Biochemist: Which surface of the target does the binder cover?

Structural biologist: The target is the bacterial recombination protein RecR. The binder, a nanobody, covers a largely nonpolar loop, the short helical turn after it, and one face of a nearby helix that mixes greasy and charged side chains.

Biochemist: Here are the starting sequences, each numbered sequentially rather than by an antibody scheme.

Target: MAHLPNFIQKLIAELDKLPGIGPKTAARLAFDLLHRKEDMRAFAESLTEAYSQIHLCPKCFNLSDAGLCNICSNPNRDQQLICVVAHNQDIEAVEKTGKFHGTYHLLNGLLSPLEGVTPDRLKINELEKRIKEDGVKEIILALDQSLEGEATQTYLSKNLKKFPVKVSQLARGIPMGANIEYTDEITLSSALENRREI

Binder: EVQLVESGGGLVQPGGSLRLSCAASGFTSDDYFDSWVRQAPGKGLEWVSYISDDGRRINYADSVKGRFTISRDNSKNTLYLQMNSLRAEDTASYYCARFDLGEYPTIVWGQGTLVTVSS

In silico complex, binder last:
């Protein structure tokens, strides 16, 4: 580490912060970029633009350009039907089915004793406010079939009973422990159509 | 002042059974769920099972389904884990954890109890 110029050490350190990237991988990626100067410039410009452009949708907390995301602002979407998901990538997976015509709500995680994630760290209060303000009629819980997903679903089912809203979950067909992001489109479409009220 | 204390760990042969207990004290919230979490030597934490405060919602990790049973006795403020058909890979320190969902949500851990499954 002390044998490398400071700018290389800093680049490796920033890459090392990303999930799934350890110090050896970070170093390999950094040196690859340093040998491809024009690609490195394009990468830097892309990051700078993303930083300046990134916003969160004030309704669903998905990534957006500015203001409401394209789904929340779409008048053809059923504003009284919300699909609750844990992560941004899950929205794209459900959208690819072509079978869902409501809107989304991003919790930005799941309850986890291991990670110390309690309900106050999730966008649950914001969901409750949205249910009241938009007259929401149905919530579909599209959470992982992991312990974290089941615990979050249990908490939300209990917590949402104070609202006049139907709470459903995706039907069986998604493998135990699978992320919605990695579930094929036909399986996910069937899970949506055969969802069960809970 | 809140406290979780595990007990019942020990040495057991493969195929054997063991029952863990977790005594809870000092908690004032009635909104929580309880869990068992284990850590095998040299490995990370694994969330094994959870049970809701009223006992009606229960789930298990795939690695223990059909062999482990979580339960609670609210009159004794005690959480249990019945472990049957134990395997060498079940060797771990077992922790109970309470996810306290009261006014200030927090997670409280016990100190753990060691289970060794060995011939």
């Amino acid at each position: 580490m002390a044998h490398l110029p400071n700018f290389i050490q800093k680049l490796i350190a920033e890459l090392d912060k990303l999930p799934g990237i350890g110090p050896k991988t970070a170093a390999r990626l950094a040196f690859d970029l340093l040998h491809r100067k024009e690609d490195m410039r394009a990468f830097a410009e892309s990051l700078t633009e993303a930083y300046s452009q990134i916003h969160l949708c004030p309704k669903c907390f998905n990534l957006s350009d500015a203001g409401l995301c394209n789904i929340c602002s779409n008048p053809n979407r059923d504003q009284q039907l919300i699909c609750v998901v844990a992560h941004n990538q899950d929205i794209e997976a459900v959208e690819k089915t072509g079978k869902f015509h409501g809107t989304y709500h991003l919790l930005n995680g799941l309850l986890s004793p291991l990670e110390g994630v309690t309900p106050d760290r999730l966008k649950i209060n914001e969901l409750e406010k949205r249910i009241k303000e938009d007259g929401v009629k149905e919530i579909i819980l599209a959470l992982d079939q992991s312990l974290e997903g089941e615990a979050t679903q249990t908490y939300l089912s209990k917590n949402l009973k104070k609202f006049p809203v139907k709470v459903s979950q995706l039907a069986r067909g998604i493998p135990m422990g699978a992320n919605i992001e990695y579930t094929d489109e036909i399986t996910l479409s069937s899970a949506l159509e055969n969802r069960r009220e809970i | 002042e809140v406290q979780l204390v595990e007990s019942g760990g020990g040495l057991v042969q493969p195929g054997g059974s063991l029952r863990l207990s977790c005594a809870a004290s000092g908690f004032t919230s009635d909104d929580y769920f309880d869990s068992w979490v284990r850590q095998a030597p040299g490995k990370g934490l694994e969330w094994v099972s959870y049970i809701s405060d009223d006992g009606r919602r229960i789930n298990y990790a795939d690695s223990v389904k059909g062999r482990f049973t979580i339960s609670r006795d609210n009159s004794k403020n005690t959480l249990y884990l019945q472990m049957n058909s134990l395997r060498a890979e079940d060797t771990a320190s077992y922790y109970c954890a309470r996810f306290d969902l009261g006014e200030y949500p927090t997670i409280v851990w016990g100190q753990g109890t060691l289970v060794t499954v060995s011939s």

Structural biologist: Every structure here is a model, and every binding outcome is a prediction drawn from it, not a measurement. Each trial mutates the running best and is judged against it.

Biochemist: Suppose Leu101Arg and Ile107Val go into the binder's CDR3 together. What happens to binding?

Structural biologist: It is predicted to weaken greatly, so the starting design stays. Leu101 rests on the target's Pro119 and Tyr155, and Ile107 on Pro113, Gly116 and Thr118. The variant has no reliable pose. Either adding charge to a greasy contact or shortening the isoleucine could be responsible.

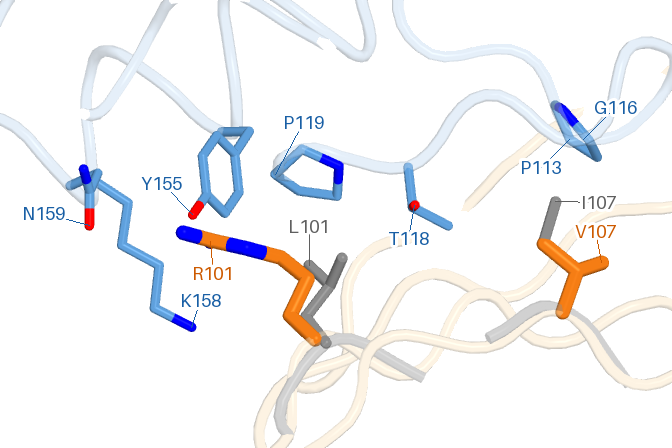
Ile107Val and Leu101Arg laid onto the earlier pose near Pro113, Thr118, Pro119 and Tyr155, with old side chains gray, new ones orange and target residues blue. Throughout, dashed lines are the polar contacts of just the one model drawn; the text goes by what most predictions agree on, which may be fewer bonds.

Biochemist: Would Asn59Ile, in CDR2, disrupt binding?

Structural biologist: No, the model has it enhancing binding, and it becomes the running best. Asn59 touches the target's Leu147, while Ile59 also reaches Glu150. The binder's Tyr50 gives up those residues, including a backbone hydrogen bond to Glu150, and leans on Thr154. A nonpolar side chain beside Leu147 apparently outweighs that loss.

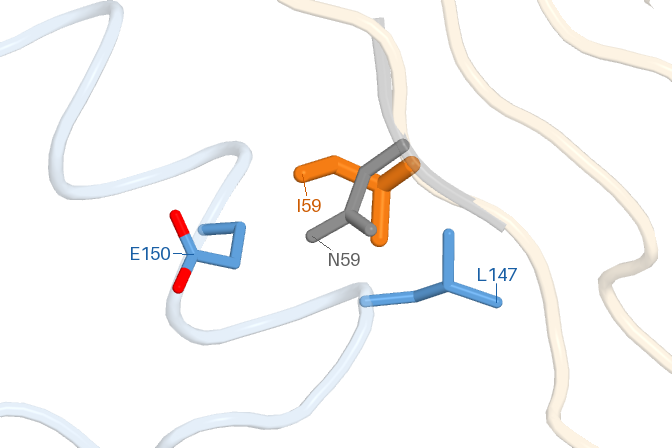
Asn59Ile beside the target's Leu147 and Glu150.

Biochemist: I'm thinking about Ser52Asp in CDR2 with Phe99Val in CDR3. Worth it?

Structural biologist: Probably, yes. A gain is predicted, and both carry forward. Ser52 grazes the target's Thr154, whereas Asp52 holds no lasting contact. Phe99 spreads over Leu111, Ser112, Pro113, Val117 and Thr118, and Val99 keeps only Pro113. These contacts don't explain the gain, and neither mutation can be credited alone.

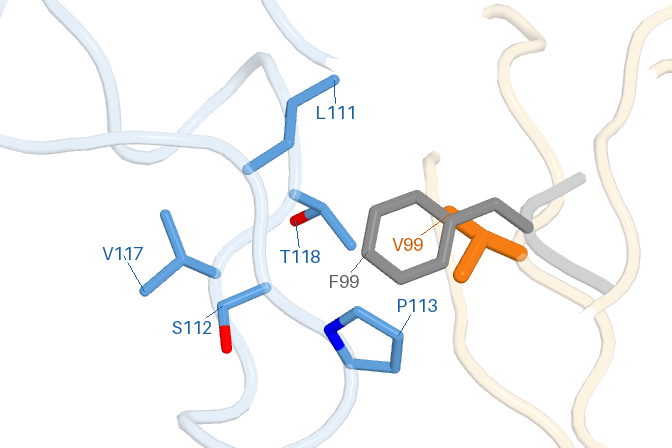
Phe99Val with the target's Leu111, Ser112, Pro113, Val117 and Thr118.

Biochemist: Does Ile107Leu leave affinity intact?

Structural biologist: No, predicted affinity drops sharply, so Ile107 stays. Leucine keeps the target's Pro113 and Gly116 but loses Thr118. Its binder neighbours shift too: Val99 trades Pro113 for Thr118, and Pro105 leaves Thr118 and Pro119. New contacts from Phe33 and Trp109 evidently don't compensate. Moving the side chain's branch point seems to unseat CDR3.

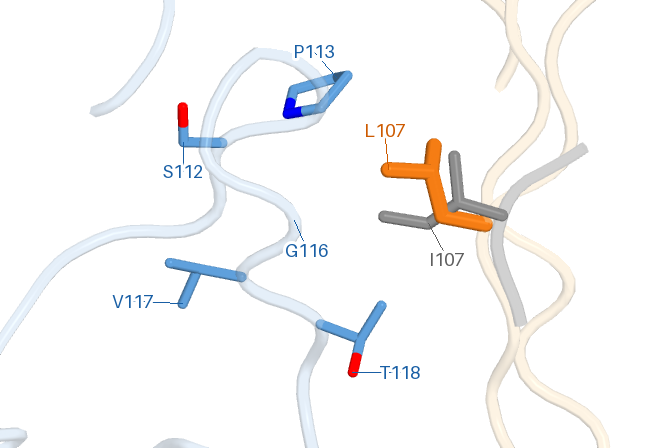
Ile107Leu near the target's Pro113, Gly116 and Thr118.

Biochemist: Suppose we introduce Tyr50Met in CDR2. What then?

Structural biologist: Binding would probably weaken a lot, and the running best is unchanged. Tyr50 sits on the target's Ala151, and methionine touches both Ala151 and Thr154, so no lost contact accounts for it. A rigid ring may fill this space better than a flexible chain.

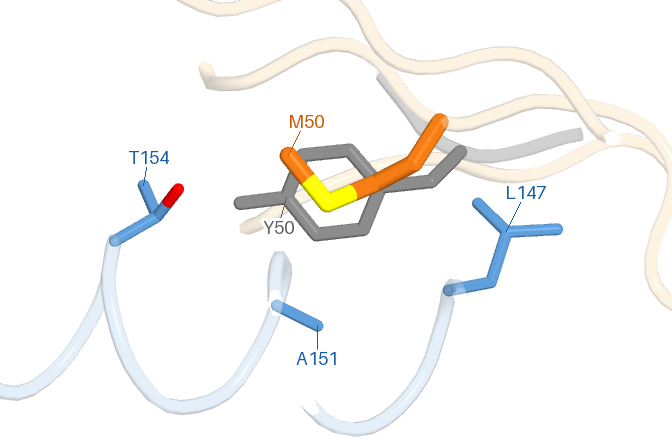
Tyr50Met facing the target's Leu147, Ala151 and Thr154.

Biochemist: Would Ile59Tyr disrupt binding?

Structural biologist: Yes, severely in the prediction, so we keep isoleucine. Tyrosine meets the same target residues, Leu147 and Glu150, while the binder's Phe33 gains Ala151 and Tyr50 hydrogen-bonds to Thr154. That leaves the drop unexplained, though a broad ring may sit awkwardly against this helix.

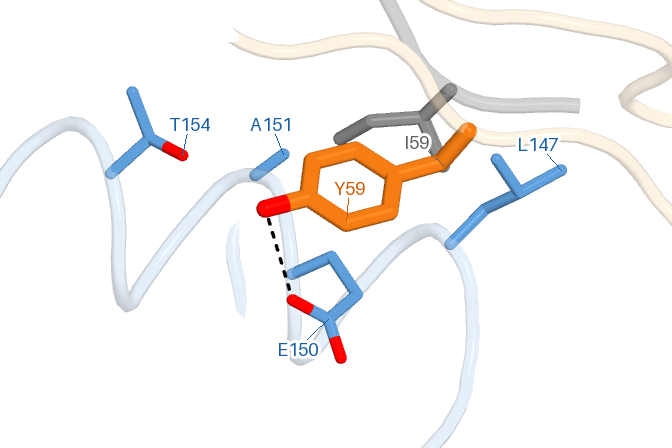
Ile59Tyr near the target's Leu147, Glu150, Ala151 and Thr154.

Biochemist: What about Asp53Glu in CDR2 with Val99Pro? Worthwhile?

Structural biologist: Not for binding. Little change is expected, and neither is kept. The longer Glu53 turns a glancing contact with the target's Lys158 into a salt bridge, but Pro99 lets go of Pro113 and only brushes Thr118. Elsewhere, the binder's Phe33 and Trp47 gain packing, while Arg57, Leu101 and Pro105 lose contacts. The gains and losses may cancel.

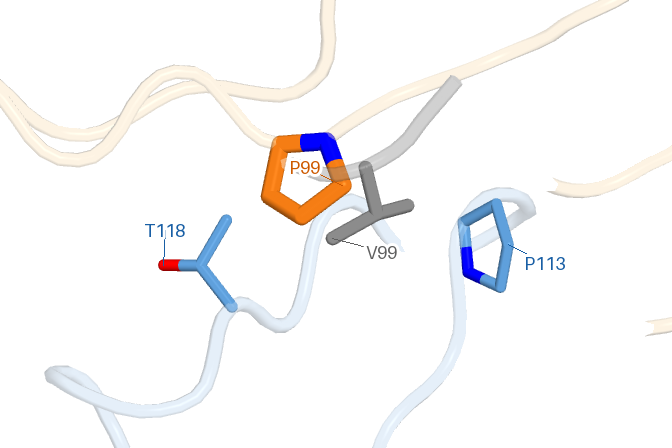
Val99Pro near the target's Pro113 and Thr118.

Biochemist: Does the reversal Ile59Asn leave affinity intact?

Structural biologist: No, computed affinity drops, and Ile59 remains. Asparagine keeps the target's Leu147 but loses Glu150. The binder's Tyr50 recovers its hydrogen bond to the Glu150 backbone, while Trp47 loses Ala151 and Arg57 its hydrogen bond to Thr154. Isoleucine is thus favored over asparagine in both backgrounds, plausibly for its nonpolar packing.

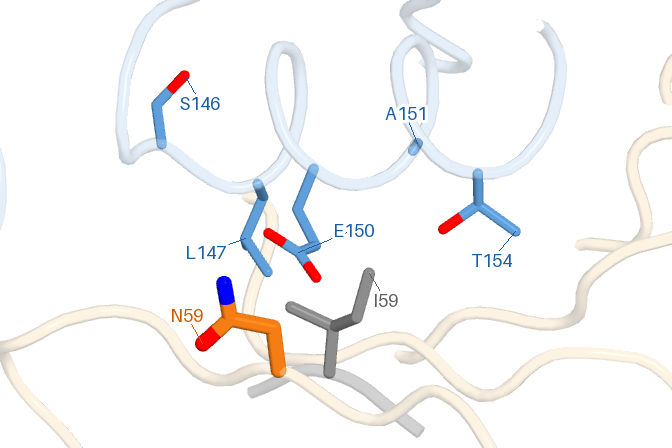
Ile59Asn near the target's Leu147, Glu150 and Ala151.

Biochemist: Suppose the binder takes Ser35Asn, in CDR1. How does it fare?

Structural biologist: It would probably bind far more weakly, so serine stays. Ser35 only skims the target's Pro113, yet with asparagine the model finds no dependable pose. I infer that there is little room here for a larger polar group.

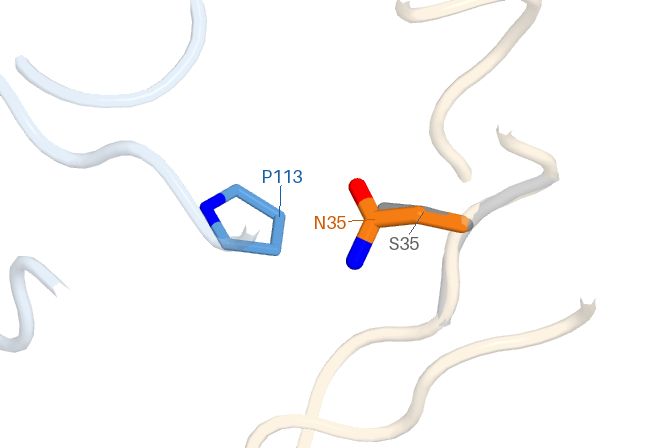
Ser35Asn laid onto the earlier pose beside the target's Pro113.

Biochemist: Would Arg57Met, in CDR2, disrupt binding?

Structural biologist: Yes, heavy disruption is predicted, and it is set aside. Arg57 lies against the target's Thr154 and hydrogen-bonds to it. With methionine, the binder's placement becomes uncertain. Methionine offers a long chain but no hydrogen-bond donor or positive charge, which suggests that arginine's polar tip matters.

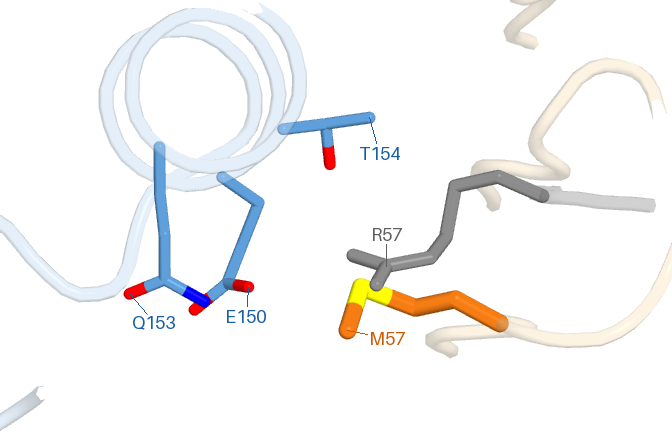
Arg57Met near the target's Glu150, Gln153 and Thr154.

Biochemist: I'm considering Ile59His with Val99Trp. Is that worth making?

Structural biologist: Probably not. Binding is predicted to fall steeply, and the running best holds. Ile59 covers the target's Leu147 and Glu150, and Val99 touches Pro113, but the variant yields no trustworthy complex. Both mutations bring in rings that might crowd the interface, and this trial can't separate their effects.

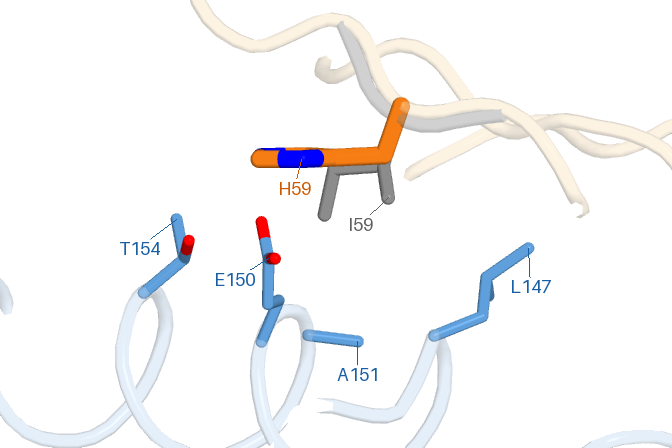
Ile59His laid onto the earlier pose near the target's Leu147 and Glu150.

Biochemist: Does Val99His leave affinity where it is?

Structural biologist: No, predicted affinity actually increases, making this the running best. Histidine keeps valine's contact with the target's Pro113, adds Thr118 and hydrogen-bonds to the backbone of Val117, although the binder's Ile107 slips off Pro113. A compact ring that both packs and satisfies an exposed backbone group seems well suited to this loop.

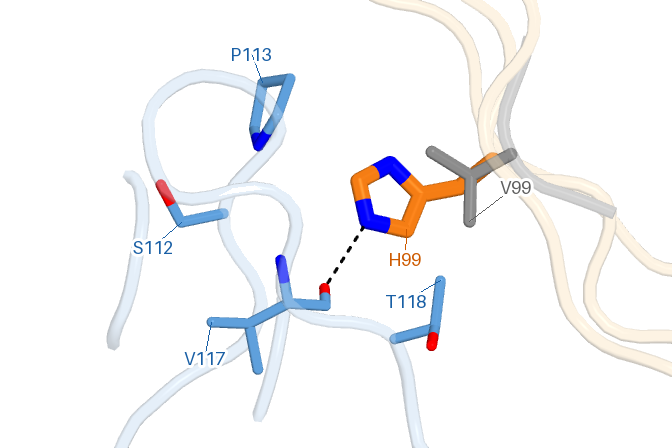
Val99His with the target's Pro113, Val117 and Thr118.

Biochemist: Suppose Ser35Asn is paired with Pro105Leu in CDR3. What happens?

Structural biologist: Binding would probably be much weaker, and neither carries forward. Ser35 lies at the edge of the target's Pro113, and Pro105 nestles against Thr118, Pro119 and Asp120. The variant cannot be placed reliably. Ser35Asn did the same alone earlier, so we learn little about the leucine.

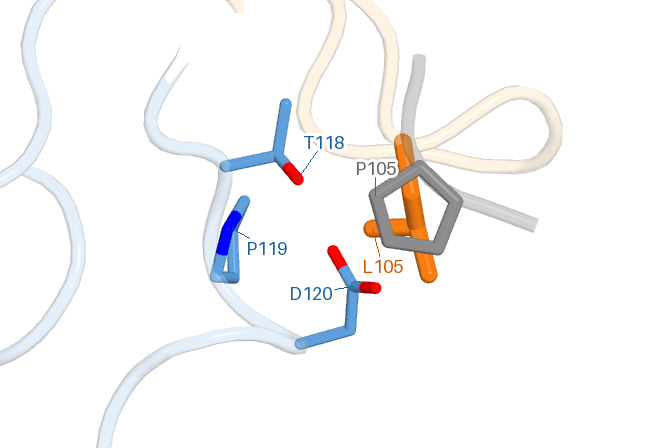
Pro105Leu near the target's Thr118, Pro119 and Asp120.

Biochemist: Would Pro105Asn by itself disrupt binding?

Structural biologist: Yes, the modelled loss is large, so proline stays. Its close fit to the target's Thr118, Pro119 and Asp120 fades to light contact with asparagine, even as the binder's Ile107 regains Pro113. Proline probably supplies both a nonpolar surface and a stiff backbone that holds CDR3 in place.

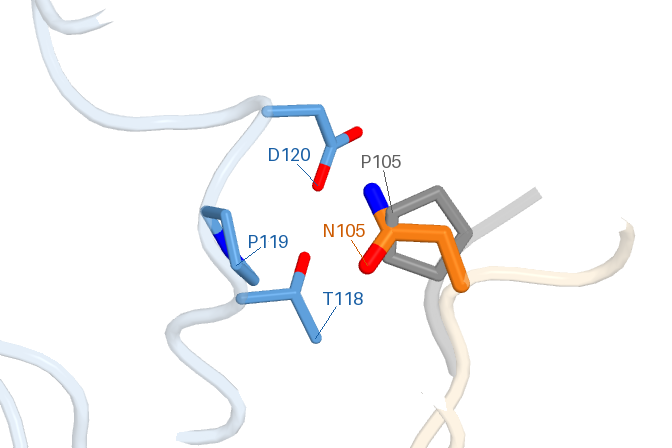
Pro105Asn near the target's Thr118, Pro119 and Asp120, with the old binder laid onto the new pose.

Biochemist: How about Ile59Tyr with Ile107Val? Worth having?

Structural biologist: Probably not. A large fall is expected, and both isoleucines remain. Tyr59 keeps the target's Glu150 but loses Leu147, and Val107 exchanges Gly116 and Thr118 for Pro113. Tyrosine already fared badly alone, so valine's share is unclear.

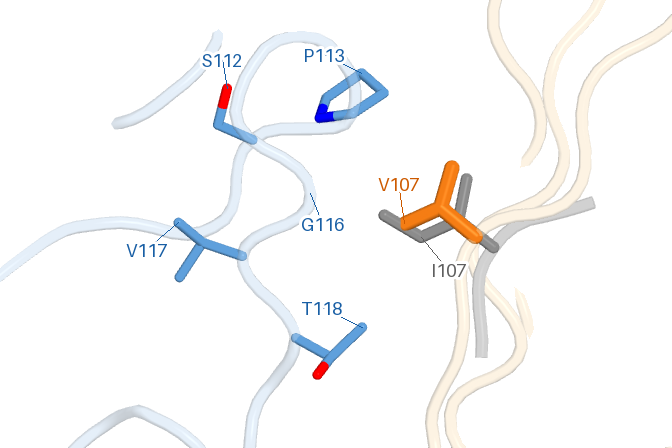
Ile107Val near the target's Pro113, Gly116 and Thr118.

Biochemist: Does Asp54Gly in CDR2, with Thr106Ile in CDR3, leave affinity intact?

Structural biologist: No, predicted affinity drops a long way, and we keep neither. Asp54's faint contact with the target's Lys158 disappears, while position 106 just brushes Thr118 either way. The binder's Asp52, which in the running best now forms a salt bridge with Lys158, loses it, and Asp31 forms one instead. Glycine may loosen CDR2, but neither mutation is isolated.

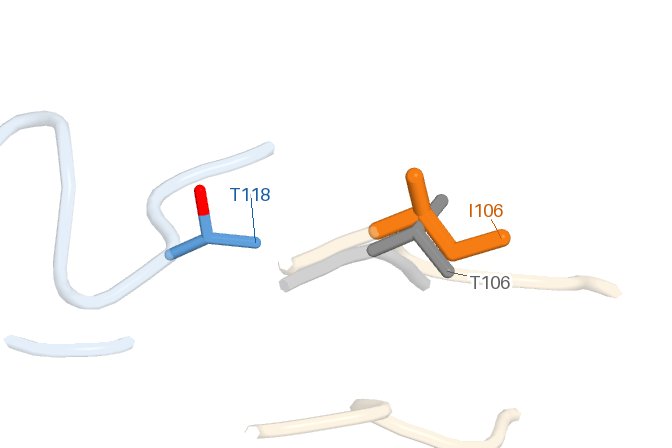
Thr106Ile beside the target's Thr118.

Biochemist: Suppose we introduce Asp52Leu. What becomes of binding?

Structural biologist: It would probably weaken drastically, so Asp52 stays. Leucine cannot make the salt bridge to the target's Lys158, and no convincing pose emerges. Earlier designs dock with serine here, so greasy bulk in a polar spot may matter as well as the missing charge.

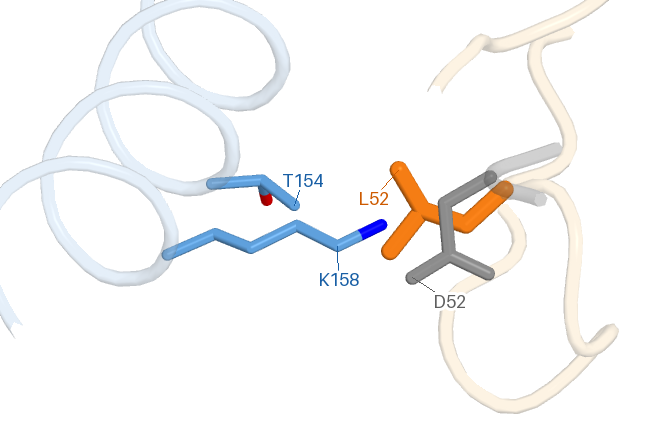
Asp52Leu near the target's Thr154 and Lys158.

Biochemist: Would Ile59Leu disrupt binding?

Structural biologist: No, binding looks undisturbed in the model, but without a gain Ile59 stays. Leucine covers the target's Leu147 and Glu150 just as isoleucine does. Unlike position 107, this site seems to accept either branching pattern.

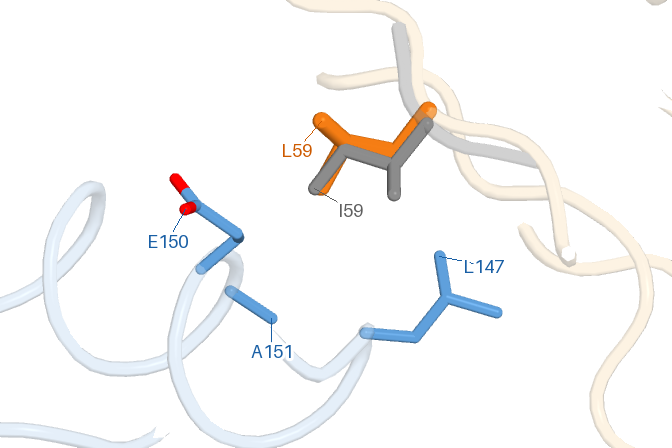
Ile59Leu near the target's Leu147, Glu150 and Ala151.

Biochemist: So which design is best overall?

Structural biologist: The one carrying Ser52Asp, Asn59Ile and Phe99His, the last reached by way of valine. It is predicted to bind far better than the starting design, with a confidently modelled interface.

Final binder: EVQLVESGGGLVQPGGSLRLSCAASGFTSDDYFDSWVRQAPGKGLEWVSYIDDDGRRIIYADSVKGRFTISRDNSKNTLYLQMNSLRAEDTASYYCARHDLGEYPTIVWGQGTLVTVSS

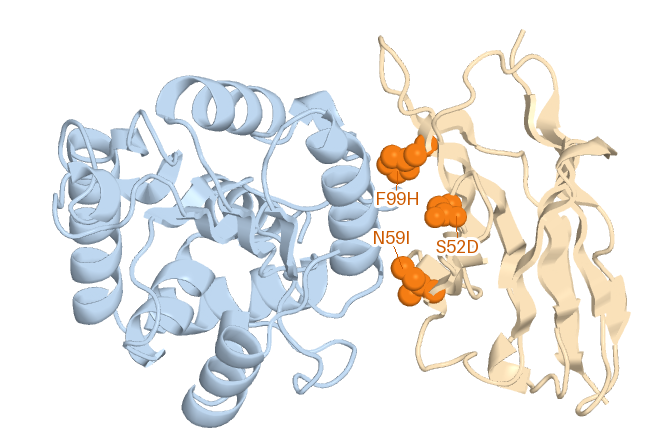
The whole final complex, with the target pale blue, the binder pale orange and side chains that differ from the start as orange spheres.

Biochemist: What does this target want from a binder?

Structural biologist: Around the target's loop, the predictions favor close, mostly nonpolar packing. The binder's Phe33 meets Leu111, and framework residues Val37, Leu45, Trp47 and Trp109 cover Pro113 and Leu114, though none of these was varied. CDR3 does best with His99 bonding to the Val117 backbone, Ile107 on Gly116 and Thr118, and a rigid Pro105 against Thr118 to Asp120, while Leu101 bridges Pro119 and Tyr155.

Along the target's helix, they favor the binder's aromatic Tyr50 over Ala151, beside Trp47, and isoleucine or leucine at 59 against Leu147. Charges complement the target's own: in the final model, Arg57 pairs with Glu150 and rests on Thr154, while Asp52 and Asp53 pair with Lys158.

They argue against asparagine at binder positions 35, 59 or 105, tyrosine at 59, methionine at 50, leucine at 107, and greasy replacements for the charged residues at 52 and 57.